# Nanobody mutants against a Bacillales poly A polymerase head domain-containing protein

Target, a poly A polymerase head domain-containing protein from Bacillales: MQRDNAIEFLGRFTDVEELEMLTVLSGLPSLSAAGPWLAGGAIRRTLIGMELESDFDFFFKNADQLVKFRKDIKSSGAKLINENEHAETYMKRIGSKDRLIQLVKMDFYETPEILLDSFDFSITQLAYDGTDLIFGKYTLWDLPRKKLTLHKLTYGVASMRRLIKYTQQGFTACAGTMKSILEAVVANPDVIQSDVKYVD

Starting nanobody (VHH), numbered sequentially along the chain: EVQLVESGGGLVQPGGSLRLSCAASGYTVSSNTNGWYRQAPGKGREFVAAITPKGRTPYADSVKGRFTISRDNSKNTVYLQMNSLRAEDTAVYYCAAILQEDPDTRYWGQGTQVTVSS

All structures and binding effects described here were computed, and none was measured.

## T33S

The T33S swap in CDR1 was predicted to boost binding over the starting nanobody. T33 had rested against target N82 and formed hydrogen bonds to that residue and to the backbone of target I81. Serine kept the backbone bond and the contact with N82, but lost the hydrogen bond to N82.

The contacts alone did not explain the gain. Serine is threonine without its methyl group, so one possibility was that a smaller side chain sat more easily against the target's strand. This mutant became the template.

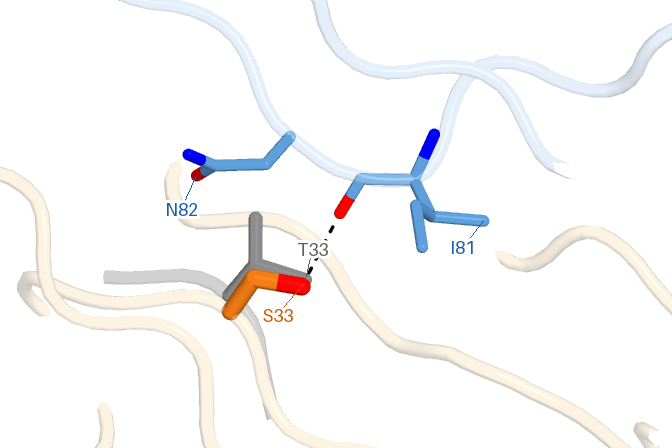
T33S beside target I81 and N82, with the old side chain in gray, the new one in orange and target residues in blue. Throughout, dashed lines are the polar contacts of just the one model drawn; only those that persist from model to model count as bonds in the text.

## P58S

With P58S in CDR2, the mutant was far superior to the template by the score. Proline had lain against target K79. Serine held that contact and added a hydrogen bond to the backbone of target L80, something a proline side chain cannot do.

The surrounding interface shifted too. Binder S33 gained a hydrogen bond to target N82, binder F47 reached target K79, and binder T52 moved its contact from target I81 to L80. Binder K54 lost a salt bridge with target E83, while binder D104 was no longer close to the like charge of target D57. The new backbone bond, perhaps helped by release from proline's rigid ring, probably let CDR2 settle along the strand. The template now carried T33S+P58S.

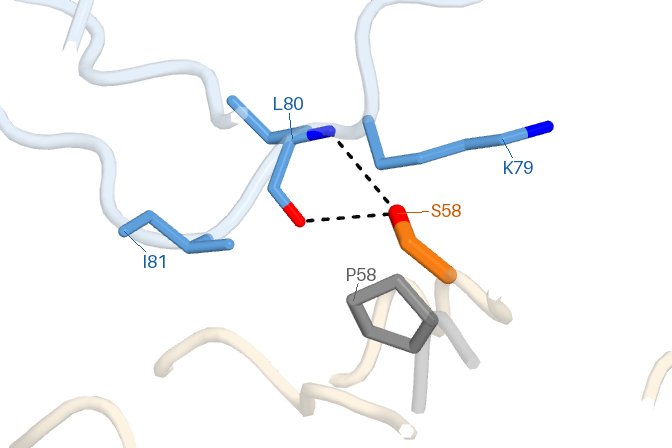
P58S with target K79, L80 and I81.

## Q100T+E101D

The paired CDR3 swaps Q100T+E101D were predicted to diminish binding. Q100 had formed hydrogen bonds with target N82 and N84, whereas the shorter threonine only grazed N84. At the next position, E101 had brushed target R161, and D101 made similarly faint contact with target K197.

Losing the reach of the glutamine amide seemed the likelier cause, although the effects of the two swaps could not be separated. Neither was kept.

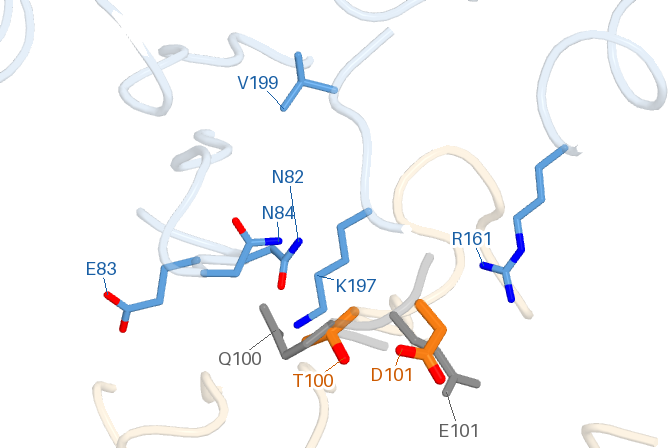
Q100T+E101D with target N82, E83, N84, R161, K197 and V199.

## P103H

P103H, also in CDR3, gave a mutant inferior to the template by the score. Proline had made only glancing contact with target N82 and N84. Histidine was just as loosely engaged with those residues and also skimmed target Q102.

These marginal contacts did not account for the decline. Proline restricts the backbone, so it may have helped hold the loop in shape. The template retained P103.

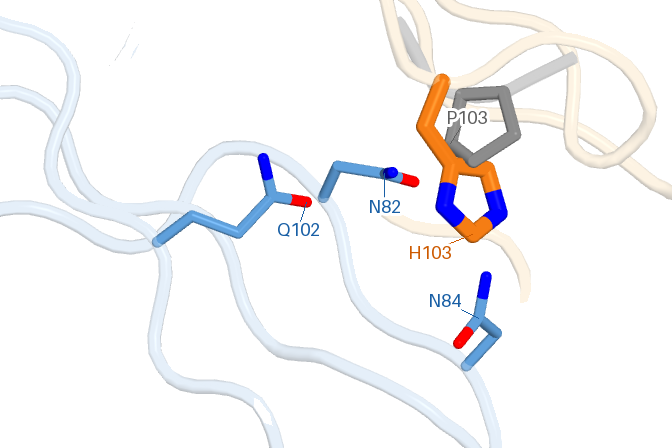
P103H near target N82, N84 and Q102.

## S33W

A large drop in predicted binding followed the S33W swap in CDR1. In the template, serine sat against target N82 and was hydrogen bonded to it and to the backbone of target I81. The tryptophan mutant could not be placed reliably on the target, so its contacts were unknown.

An indole ring was probably much too large for a position that approached the target's backbone so closely. S33 stayed.

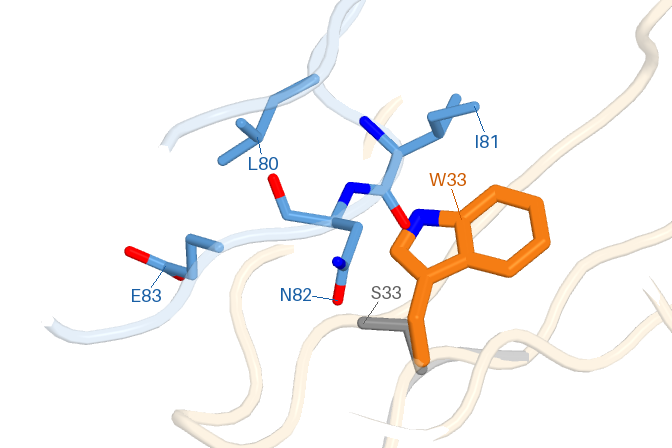
S33W laid onto the template's pose, with target L80, I81, N82 and E83.

## S33D+R56K

Combining S33D in CDR1 with R56K in CDR2 left the mutant far inferior by the score. The swaps removed the serine hydroxyl that bonded to target I81 and N82, along with an arginine that lay against target L80, formed a salt bridge with target E83 and sat near the positive charge of target K74. The modelled complex was too uncertain to show what replaced those contacts.

Lysine preserved the charge at 56, while aspartate brought a new charge close to the target's backbone and would normally be unable to donate a hydrogen bond. That made S33D the stronger suspect, but it was not tested alone. Both swaps were dropped.

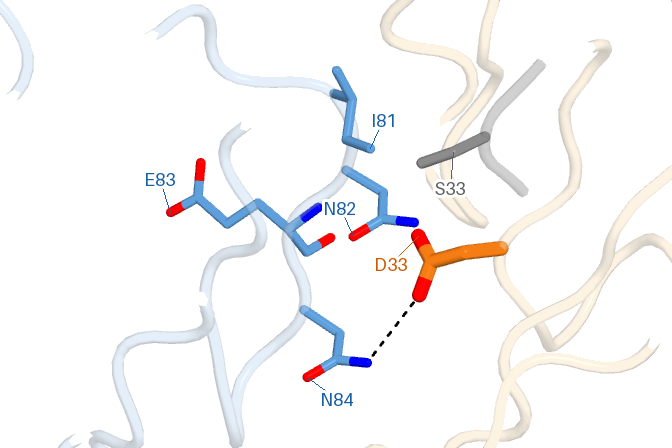
The S33D swap of this pair, with target I81, N82, E83 and N84.

## Q100I

On its own, Q100I in CDR3 was predicted to diminish binding sharply. Isoleucine leaned against target N84, but the hydrogen bonds from glutamine to target N82 and N84 were gone.

Asparagine offers both hydrogen bond donors and acceptors, and a branched hydrocarbon side chain can satisfy neither. The result suggested that this patch needed a polar partner more than a hydrophobic cover. The template was unchanged.

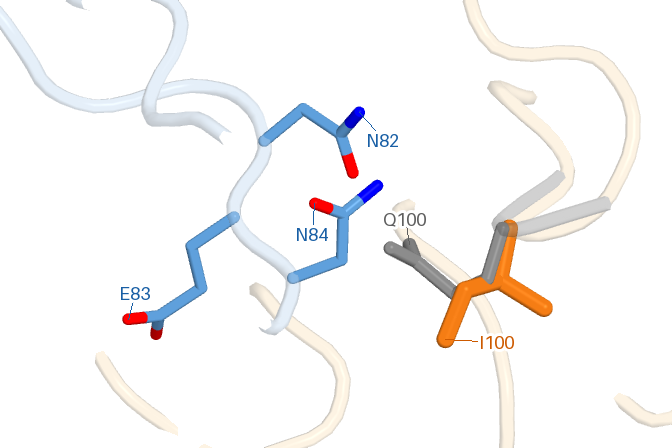
Q100I facing target N82, E83 and N84.

## Q100Y

By the score, Q100Y was inferior to the template. In place of glutamine's hydrogen bonds to target N82 and N84, tyrosine gave side-chain contact with N84 and a backbone hydrogen bond to it. The link to N82 was lost.

The bond to N84 may have explained why the loss was milder than with isoleucine. Threonine, isoleucine and tyrosine had all failed to bridge the two asparagines, which pointed to the value of an amide on a flexible arm. Q100 was retained.

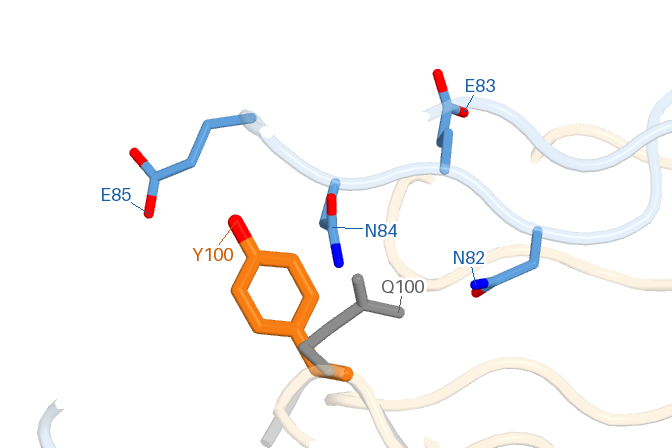
Q100Y with target N82, E83, N84 and E85.

## R56L

The CDR2 swap R56L left predicted binding about the same. Leucine preserved arginine's contact with target L80. It gave up the salt bridge with target E83, but also removed the positive charge near target K74, and binder K54 picked up a backbone hydrogen bond to E83.

These gains and losses may have cancelled out. Position 56 apparently did not need a charge, since a nonpolar side chain against L80 served about equally well. With no clear advantage, the swap was not carried forward.

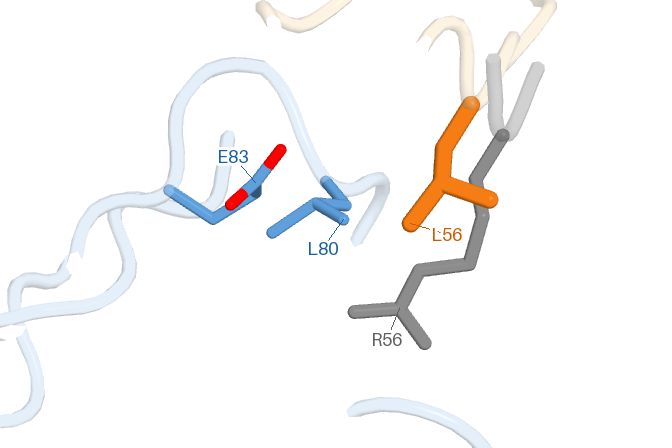
R56L with target L80 and E83.

## D104N

D104N in CDR3 was level with the template by the score. Aspartate had been close to the like charge of target D55. The neutral asparagine removed that pairing and lay against target Y198.

Relieving a repulsion might have been expected to help, but this one was perhaps weak, as charges exposed to water often are. The template kept D104.

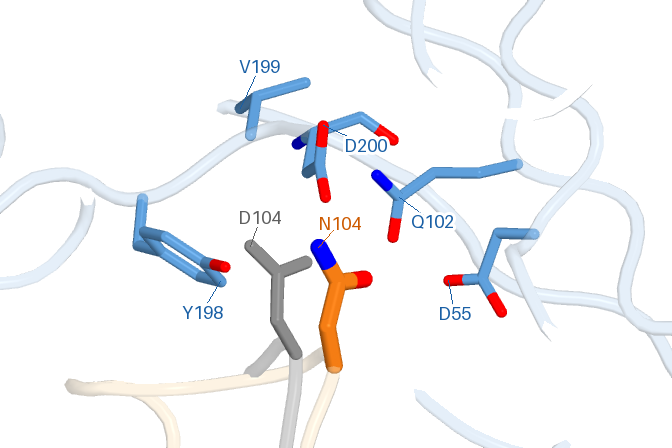
D104N with target D55, Q102, Y198, V199 and D200.

## A50P

Predicted binding fell steeply with A50P in CDR2. Alanine had touched the side chain of target I81, and proline did so as well, so the contacts did not explain the loss.

Position 50 usually lies in a strand of the nanobody fold. Proline lacks a backbone NH and fits poorly within strands, so it may have distorted the support for CDR2. The swap was discarded.

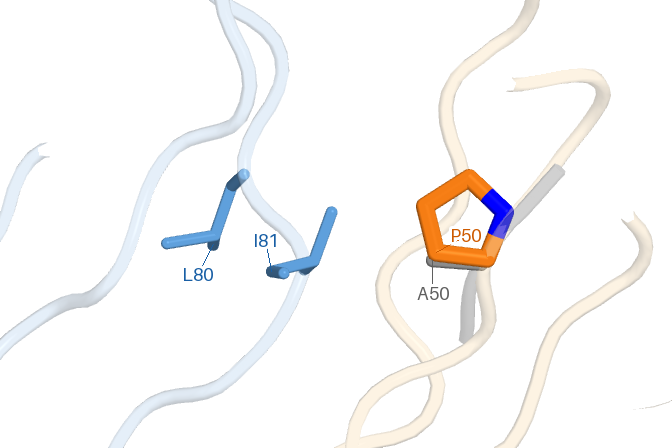
A50P next to target L80 and I81.

## S33A+Y59I

Together, S33A in CDR1 and Y59I in CDR2 made no appreciable difference to the score. Alanine stayed against target N82 but lost serine's hydrogen bonds to N82 and the backbone of target I81. At 59, both tyrosine and isoleucine had only slight contact with target K79.

Alongside the earlier threonine, tryptophan and aspartate results, this suggested that being small and neutral mattered more at 33 than hydrogen bonding did. A compensating effect of Y59I could not be excluded, however. Neither swap entered the template.

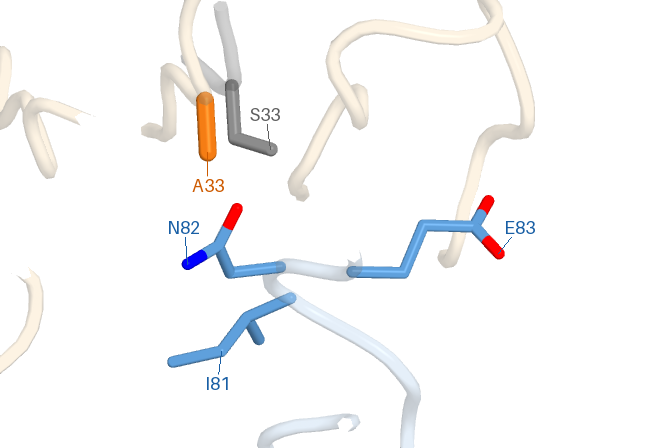
The S33A swap of this pair, with target I81, N82 and E83.

## A50F

The A50F mutant came out inferior by the score. Phenylalanine met target I81, as alanine had, and its ring found no additional partner.

The contacts gave no direct reason for the decline. A hydrophobic side chain suits isoleucine chemically, but the space here may have accommodated little more than a methyl group. Alanine, favored over both proline and phenylalanine, remained.

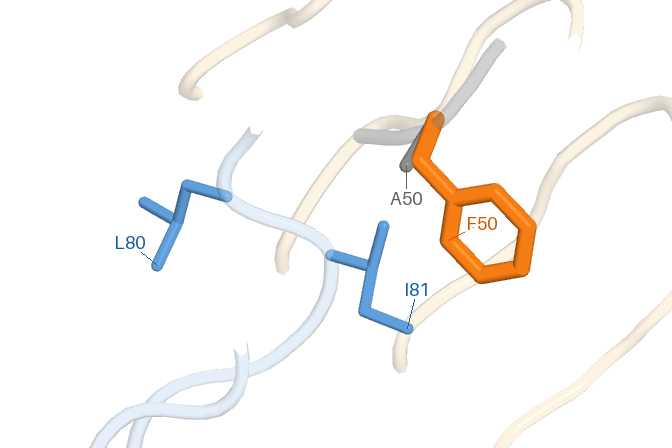
A50F beside target L80 and I81.

## K54R

Predicted binding was essentially unchanged by K54R in CDR2. Lysine had rested against target E83, while arginine made only faint contact with it.

Both residues are long and positively charged, and neither formed a salt bridge with E83 in this template. The looser contact therefore seemed to cost little. K54 was left in place.

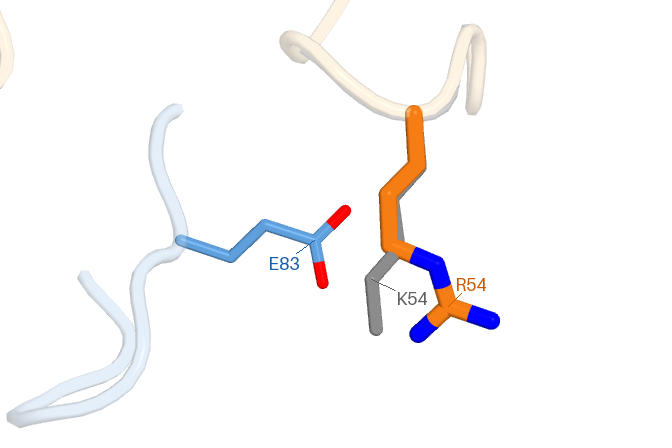
K54R near target E83.

## R56Y+R106W

R56Y in CDR2 together with R106W in CDR3 was predicted to boost binding. Tyrosine maintained the contact with target L80, shedding arginine's salt bridge with target E83 and its like-charge approach to target K74. R106 had lain against target L100, and tryptophan covered both L100 and target I81.

Elsewhere, binder K54 gained a salt bridge and a backbone hydrogen bond with target E83. Binder T52 regained contact with target I81, while binder I98 lost it.

Aromatic rings plausibly suited these leucine and isoleucine surfaces better than charged side chains did, with K54 taking over the pairing with E83. The neutral outcome of R56L hinted that W106 contributed, but neither aromatic swap was tested alone. Both were kept.

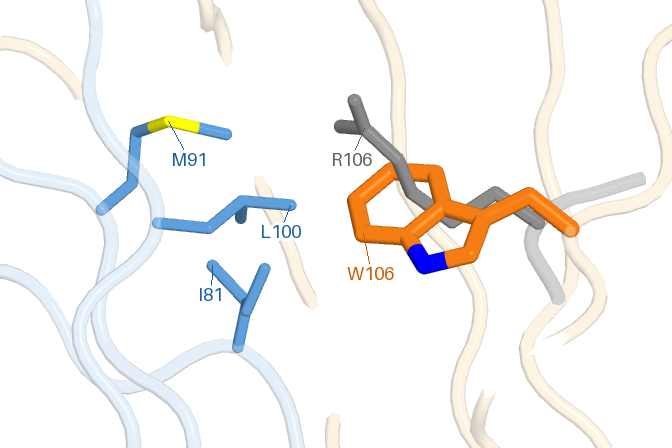
The R106W swap of this pair, with target I81, M91 and L100.

## The final design

The best design overall carried T33S+R56Y+P58S+R106W. It was far superior to the starting nanobody by the score, and its interface was predicted with confidence.

Final sequence: EVQLVESGGGLVQPGGSLRLSCAASGYTVSSNSNGWYRQAPGKGREFVAAITPKGYTSYADSVKGRFTISRDNSKNTVYLQMNSLRAEDTAVYYCAAILQEDPDTWYWGQGTQVTVSS

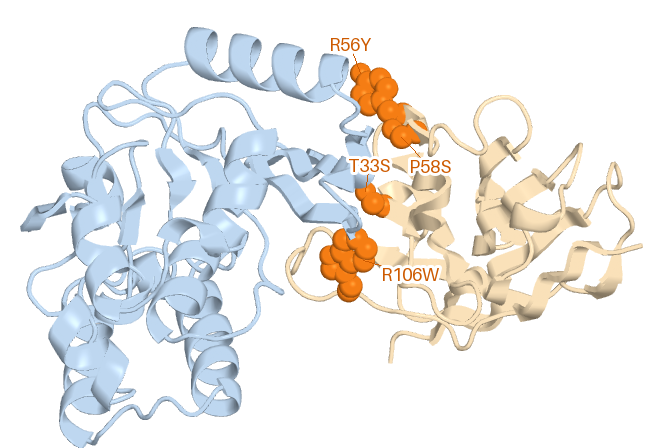
The whole final complex, with the target in pale blue, the binder in pale orange and the side chains that differ from the start as orange spheres.

## What this target wants from a binder

The predictions favored a binder that followed the target's strand residues from K79 to N84. Small neutral side chains suited the closest approaches: S33 at the target's I81 backbone and N82, S58 at its L80 backbone, and A50 against its I81 side chain. Binder Q100 supplied the preferred polar bridge between target N82 and N84.

Nonpolar target residues were well served by aromatic partners, with binder Y56 on L80 and W106 on I81 and L100, favored as a pair. Framework Y37 and F47 covered target M91, and binder D61 and K54 formed salt bridges with target K79 and E83, respectively. Y37, F47 and D61 were never varied, so their importance was inferred from contacts alone.

The predictions argued against bulk at binder positions 33 and 50, proline at 50 or 58, replacing Q100, histidine in place of P103, and probably a negative charge at 33. Single swaps at 54, 56 and 104 made little difference, which suggested that close fit and polar pairing along the strand mattered more than adjusting the charges around it.